# Side-chain substitutions in a nanobody designed against acylphosphatase

The target was acylphosphatase, with the sequence: MTRRVRALVSGDVQGVGYRWFVRGRAQERGLGGSATNLADGRVEVVLEGPDDDVLAVLRGLTGPDAAGRPTGADVVDEDPQSESGFRTG

The starting nanobody, numbered sequentially rather than by an antibody scheme, was: QVQLQESGGGLVQAGGSLRLSCAVSGITFSSYALYWYRQAPGKQRELVAIITEVGNPIYADSAKGRFTISRDNTKNTVYLQMDNLKPEDTAVYYCNADRGSDRYWGQGTQVTVSS

The predicted pose of the binder on its target:
Amino acid sequence: MTRRVRALVSGDVQGVGYRWFVRGRAQERGLGGSATNLADGRVEVVLEGPDDDVLAVLRGLTGPDAAGRPTGADVVDEDPQSESGFRTG
Amino acid sequence: QVQLQESGGGLVQAGGSLRLSCAVSGITFSSYALYWYRQAPGKQRELVAIITEVGNPIYADSAKGRFTISRDNTKNTVYLQMDNLKPEDTAVYYCNADRGSDRYWGQGTQVTVSS
């Protein structure tokens, strides 16, 4: 089952390699999506792909191996958009 | 033997609160991310919240502002504090422990919210 999520990640996550960390984990599982710095200091992460792979990357967004110092995230489900490839912005 | 045992479910009126607990044995608890899921009759199981190994929470939209996940590594227990409960929160709630290489599920606890 294909799942798409949008996560807003809080903490010290900009300018510390966080978006590249997310891209690496998403690419490892072949997920589509993006990681984008927001003006408020959070990183917006979109992940799309198989349910188990999306959940694996999602839990890692604030896990022990994450770049920077994430402190938490809020997540919403979205309708899949058939995205391929992972972009950073 | 790995065991995850949920408790704290029950019947509550809308607007009320419940605190779920999940006691875990048979693993190195601190090495696992802990999850709460729920499943209402006829619906797919959905994520409610995650608390990572370092204590950082991730909340699904349905839980934000009303539910709080926490963990106590000295008691090997994960909690879900549920406030301002609504009838649509009626479901079986499951805890789950996951470290990537292995994953374990509890048997679930019923939460019923009456209007």

All structures and effects on binding reported here were computed, not measured.

## The CDR2 strand and loop

The first mutant, I50K/Y59I, altered binder Ile50, which lay against target Arg59, and binder Tyr59, whose backbone hydrogen-bonded to those of target Ala73 and Val75. For this variant, the predicted affinity declined sharply, and the starting design remained the parent sequence. No reliable complex emerged. A lysine beside the target arginine may have been repelled, although the two substitutions were not separated.

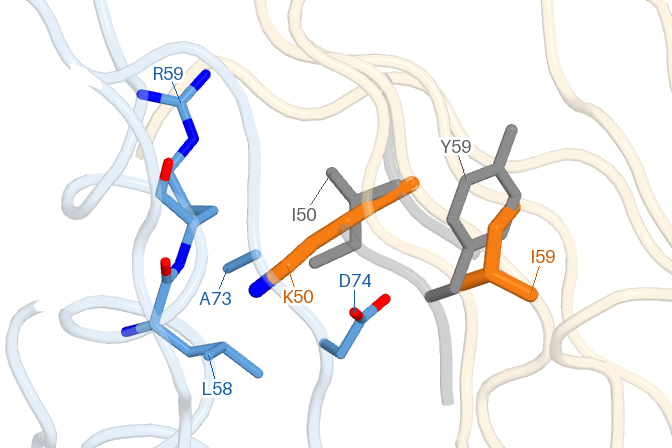
I50K/Y59I near target Arg59 and Ala73, with old side chains in gray, new ones in orange and target residues in blue. Here and below, any dashes link polar atoms that lie close in one sampled model; some don't hold up in repeat predictions, and the text doesn't count them.

In A33Q/N56F/P57V, the original Ala33 had grazed target Arg59, Asn56 had hydrogen-bonded to the backbone of target Thr62 and Pro70, and Pro57 had shared a backbone hydrogen bond with target Ala73. Versus the parent sequence, the mutant was predicted to bind far worse. Its placement was uncertain, but phenylalanine may have crowded the target backbone, and removing proline may have loosened CDR2.

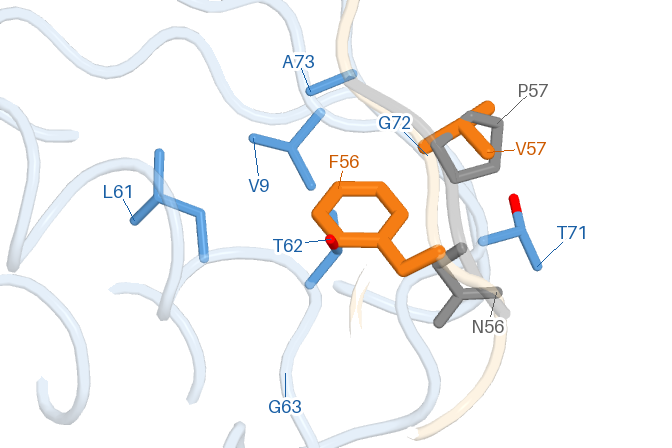
N56F/P57V beside target Thr62, Thr71 and Ala73.

V54I/Y59L changed binder Val54, which rested on target Pro64, and the backbone-paired Tyr59. Predicted binding was essentially preserved, and the parent sequence was retained. Ile54 reached target Gly63 as well as Pro64, while Leu59 kept the hydrogen bonds to Ala73 and Val75. Because these bonds involved only the main chain, the tyrosine ring appeared dispensable.

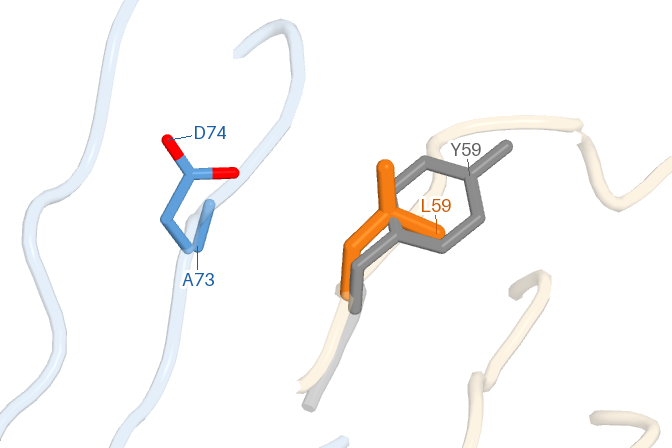
Y59L alongside target Ala73 and Asp74.

## The helix contacts of CDR1, CDR2 and CDR3

N56L/D98Y replaced binder Asn56, the partner of target Thr62 and Pro70, and binder Asp98, whose backbone hydrogen-bonded to target Arg59. For this variant, the computed affinity fell steeply. No dependable binding mode was found. Leucine may have had an unsuitable shape, or tyrosine may have been too large beside the helix.

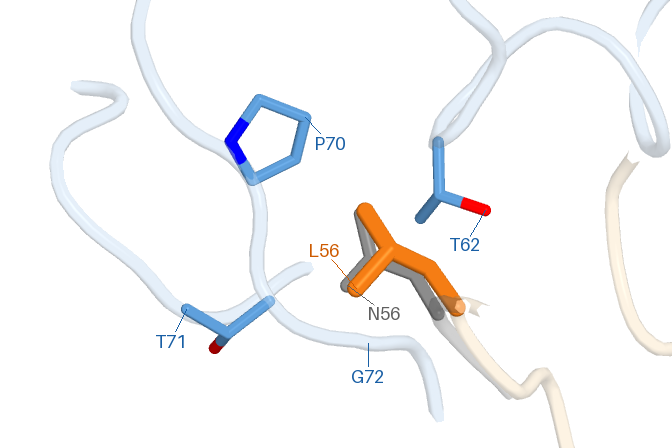
N56L among target Thr62, Pro70 and Thr71.

Y32R/I58F/R99L involved two binder residues at the fringe of target Arg59, Tyr32 and Arg99, together with Ile58, which nestled among target Leu58, Arg59, Thr62, Ala73 and Val75. Compared with the parent sequence, it was expected to bind much more weakly. The new contacts could not be assigned. Ile58 occupied a largely nonpolar groove between helix and strand, where a rigid aromatic ring plausibly did not fit.

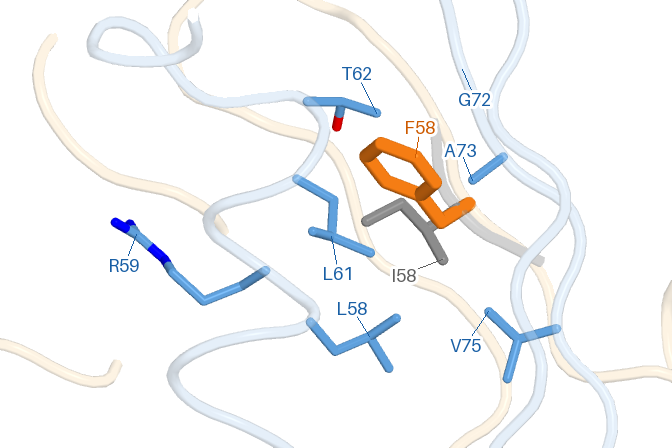
I58F surrounded by target Leu58, Thr62, Ala73 and Val75.

In A33V/D98V/D102A, binder Ala33 had skimmed target Arg59, Asp98 had bonded to it through the backbone, and Asp102 had lacked a lasting contact. Modelled binding was greatly diminished, and the complex was poorly defined. Extra bulk at position 33 or the removal of two CDR3 carboxylates could have disturbed the loops, but the contacts did not identify a cause.

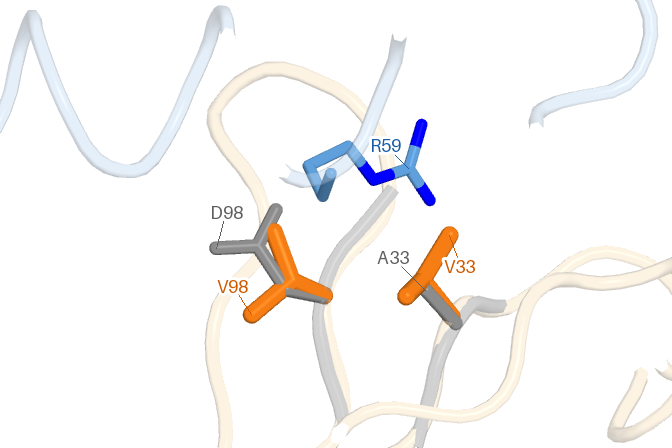
A33V/D98V around target Arg59.

T52H/R99Y exchanged binder Thr52, which hydrogen-bonded to the backbone of target Thr62 and lay against Thr62 and Gly63, and binder Arg99, only marginally in touch with target Arg59. The predicted affinity of this variant declined markedly. No convincing orientation was obtained. An imidazole ring would probably struggle to reproduce the hydrogen bond of a short hydroxyl side chain so near the helix end.

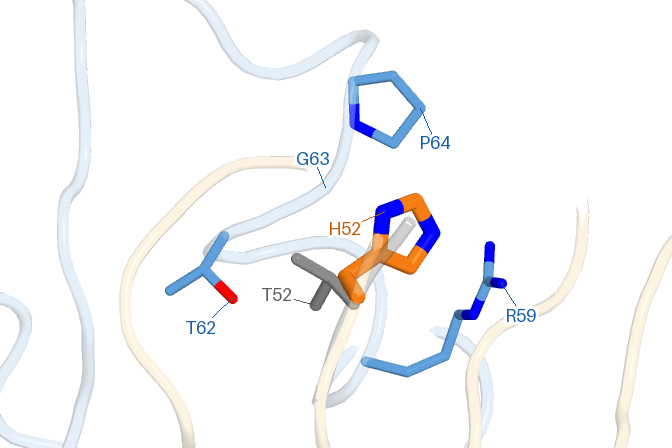
T52H next to target Thr62, Gly63 and Pro64.

V54T/I58G/Y59M altered binder Val54 on target Pro64, Ile58 in the groove, and Tyr59 along the target strand. Versus the parent sequence, it was computed to bind far worse. Its interface remained unresolved. Glycine would both empty the groove and make the paired strand more flexible, a likely explanation, though the other substitutions may have contributed.

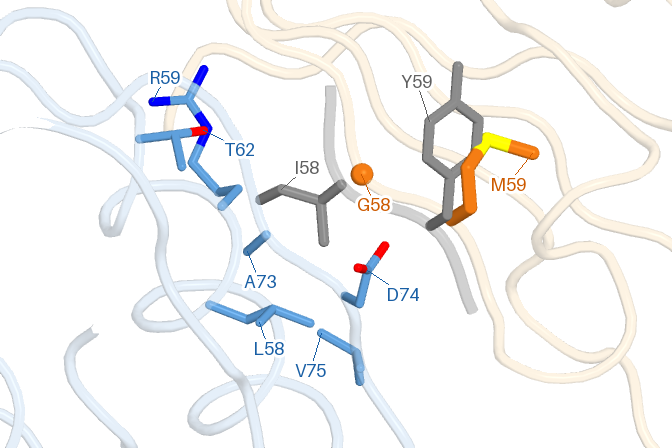
I58G/Y59M facing target Leu58, Thr62, Ala73 and Val75.

L34M/N56I/Y59L changed binder Leu34, which had no persistent target contact, Asn56, which bonded to target Thr62 and Pro70, and Tyr59, which paired with target Ala73 and Val75. Predicted binding was enhanced, and this mutant became the parent sequence. Ile56 lay against target Thr62 and Thr71 and hydrogen-bonded to Thr62 through its own backbone. Leu59 maintained the strand pairing, and Met34 stayed out of the interface. Elsewhere, binder Ala33 settled against target Arg59, and binder Arg103 gained a salt bridge to target Asp52.

The hydrogen bonds of the asparagine side chain were therefore not essential, and a compact, β-branched isoleucine may have suited the nonpolar parts of the two threonines. Y59L had made little difference alongside V54I, which pointed toward N56I or an indirect effect of L34M without distinguishing between them.

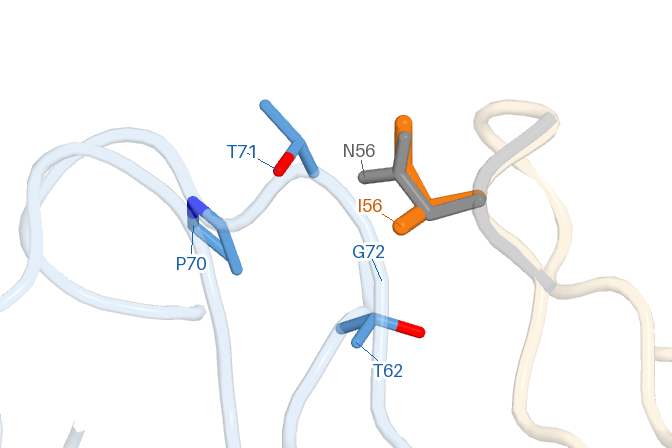
N56I among target Thr62, Pro70 and Thr71.

## The surroundings of target Arg59 and Pro64

Y35R/E53R/R99D replaced three binder residues that engaged target Arg59 in the new parent sequence: Tyr35 by packing, Glu53 by a salt bridge and Arg99 by a backbone hydrogen bond. For this variant, the expected affinity dropped substantially. No trustworthy structure resulted. Two new arginines near the target's positive charge probably introduced repulsion that Asp99 could not offset.

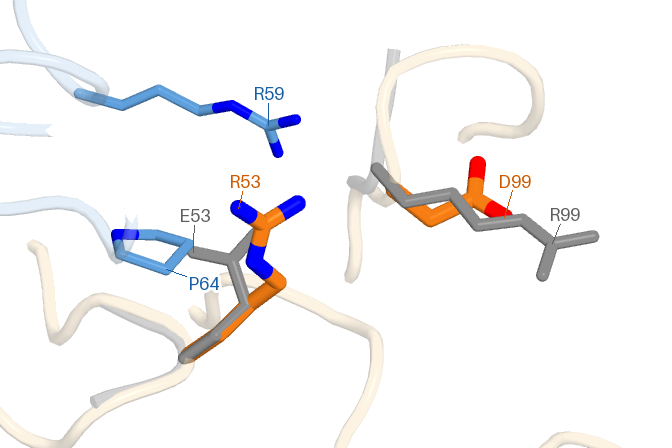
E53R/R99D near target Arg59 and Pro64.

Y35L/D98V changed binder Tyr35, which leaned on target Arg59, and Asp98, whose main chain bonded to the same residue. Relative to the parent sequence, it was predicted to bind better, and both substitutions were carried forward. Leu35 and Val98 each packed against the arginine, which lost its salt bridge with binder Glu53 and its packing with binder Ala33 and Ile58. The like charge of binder Arg103 also came close to it.

Nonpolar contact with the long arginine side chain may have outweighed these apparent costs, though the contacts explained the gain only partly. D98V had also appeared in the much poorer A33V/D98V/D102A mutant, so the outcome evidently depended on the accompanying residues.

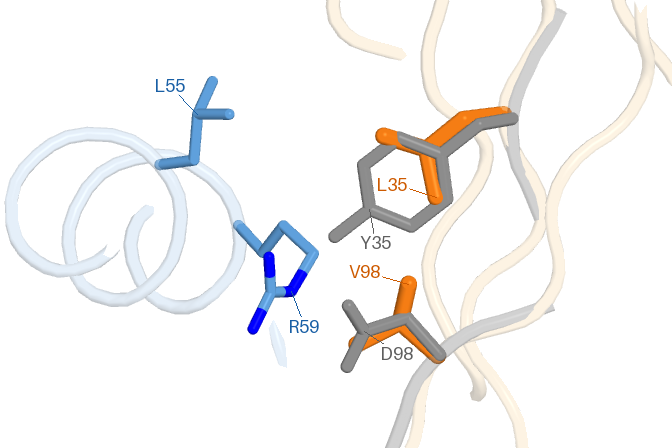
Y35L/D98V near target Leu55 and Arg59.

In L35P/E53L/V54P, binder Leu35 had contacted target Arg59, Glu53 had only brushed target Pro64, and Val54 had covered target Gly63 and Pro64. Computed binding was severely diminished, with no well-defined complex. Proline restricts the backbone and lacks an amide hydrogen, so it may have distorted the strand at position 35 or the CDR2 turn.

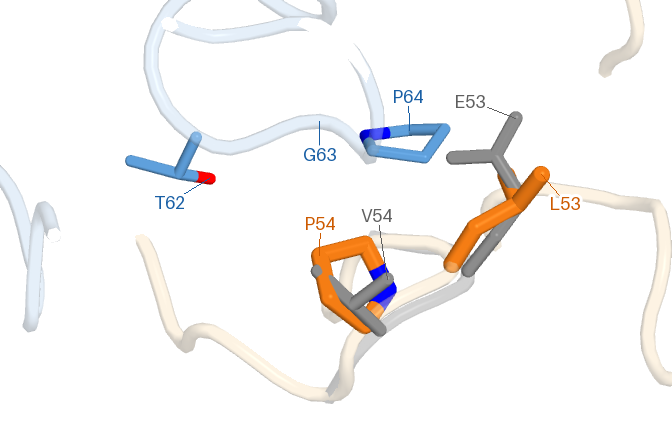
E53L/V54P beside target Thr62, Gly63 and Pro64.

## The groove between helix and strand

I56F/I58W enlarged binder Ile56, by then in contact with target Thr62, Pro70 and Thr71, and binder Ile58, seated among target Leu58, Thr62, Ala73 and Val75. For this variant, the modelled affinity declined steeply. The nanobody could not be placed reliably. As with the earlier aromatic substitutions at these positions, the result suggested too little room for rings.

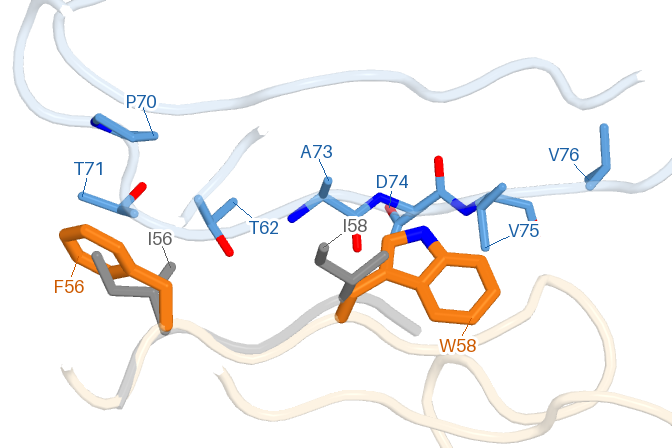
I56F/I58W facing target Thr62, Pro70, Ala73 and Val75.

T52M/I56S/V98D replaced binder Thr52 and Ile56, both of which touched and hydrogen-bonded to target Thr62, and restored aspartate where Val98 met target Arg59. Versus the parent sequence, it was predicted to bind far more weakly. No contacts could be established with confidence. Since earlier parent sequences had accommodated Asp98, the loss of the Thr52 hydroxyl or of Ile56 packing seemed the likelier cause.

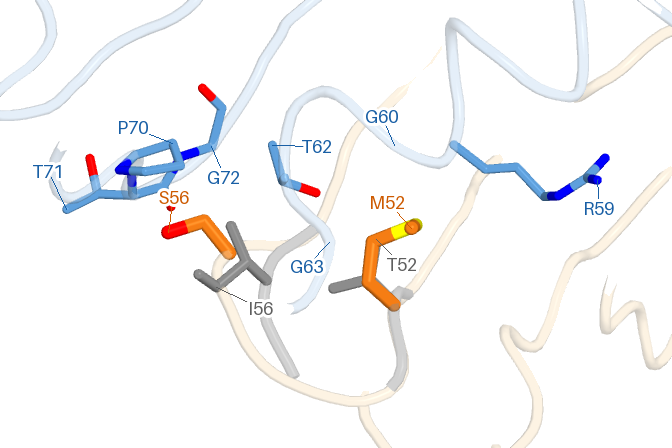
T52M/I56S near target Thr62, Gly63, Pro70 and Thr71.

I50W/I56S/L59W altered binder Ile50, which adjoined target Leu58 and Arg59, Ile56, which lay over target Thr62, Pro70 and Thr71, and the strand-paired Leu59. Predicted binding was greatly reduced, and the binding geometry was unclear. Tryptophan may have been too bulky against the helix or strand, while serine offered little nonpolar surface.

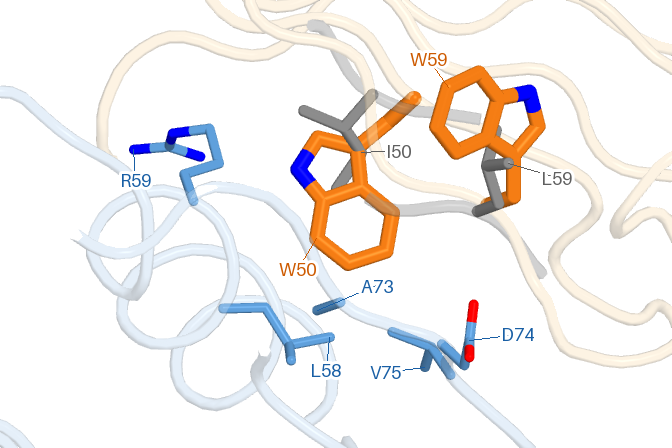
I50W/L59W alongside target Leu58, Arg59, Ala73 and Val75.

T52E/I58N/G100E changed binder Thr52 at the backbone of target Thr62, Ile58 in the groove, and Gly100, which scarcely reached target Arg59. For this variant, the computed affinity fell sharply, leaving the parent sequence unchanged. No credible complex was obtained. Glutamate cannot replace threonine as a hydrogen-bond donor, and asparagine would put a polar amide among nonpolar groups, so either could have been responsible.

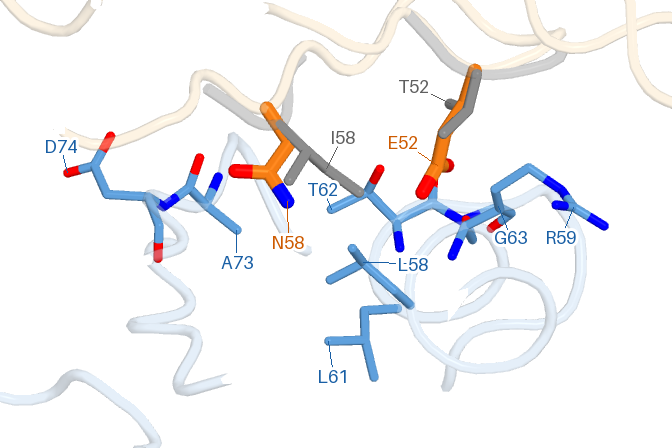
T52E/I58N beside target Leu58, Thr62, Gly63 and Ala73.

## The interface as a whole

The best design combined L34M/N56I/Y59L with Y35L/D98V and was predicted to bind far better than the starting nanobody, through a confidently modelled interface.

Its sequence was: QVQLQESGGGLVQAGGSLRLSCAVSGITFSSYAMLWYRQAPGKQRELVAIITEVGIPILADSAKGRFTISRDNTKNTVYLQMDNLKPEDTAVYYCNAVRGSDRYWGQGTQVTVSS

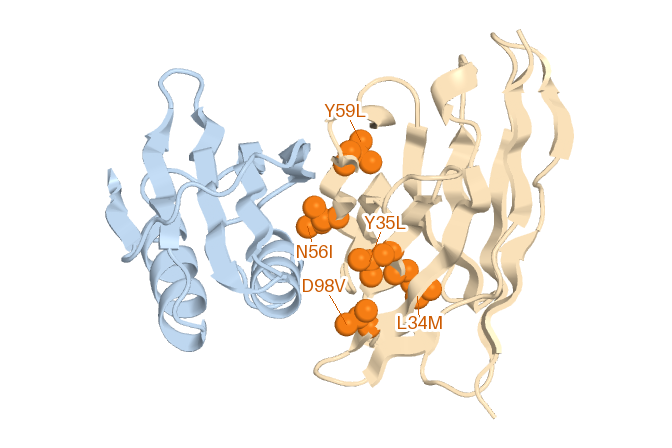
The final complex, with the target in pale blue, the binder in pale orange and side chains that differ from the start as orange spheres.

The predictions favored an interface carried mainly by CDR2. The backbones of binder Pro57, Leu59 and framework Asp61 paired with the target strand at Ala73 and Val75, and position 59 accepted either tyrosine or leucine. Beside this pairing, the preferred binder side chains were aliphatic and moderate in size: Ile58 in the groove, Ile50 against the helix, Ile56 over target Thr62, Pro70 and Thr71, and valine or isoleucine at position 54. Binder Thr52 supplied a short hydrogen-bonding side chain at the helix end. Around target Arg59, binder Leu35 and Val98 were favored as a pair, while binder Lys64 and Arg103 formed flanking salt bridges with target Asp74 and Asp52, respectively.

The predictions disfavored mutants with aromatic rings at binder positions 50, 56 or 58, glycine or asparagine at 58, serine at 56, larger residues at 52, prolines at 35 and 54, or new positive charges around target Arg59. Because every mutant carried several substitutions, each of these preferences remained an inference from combinations.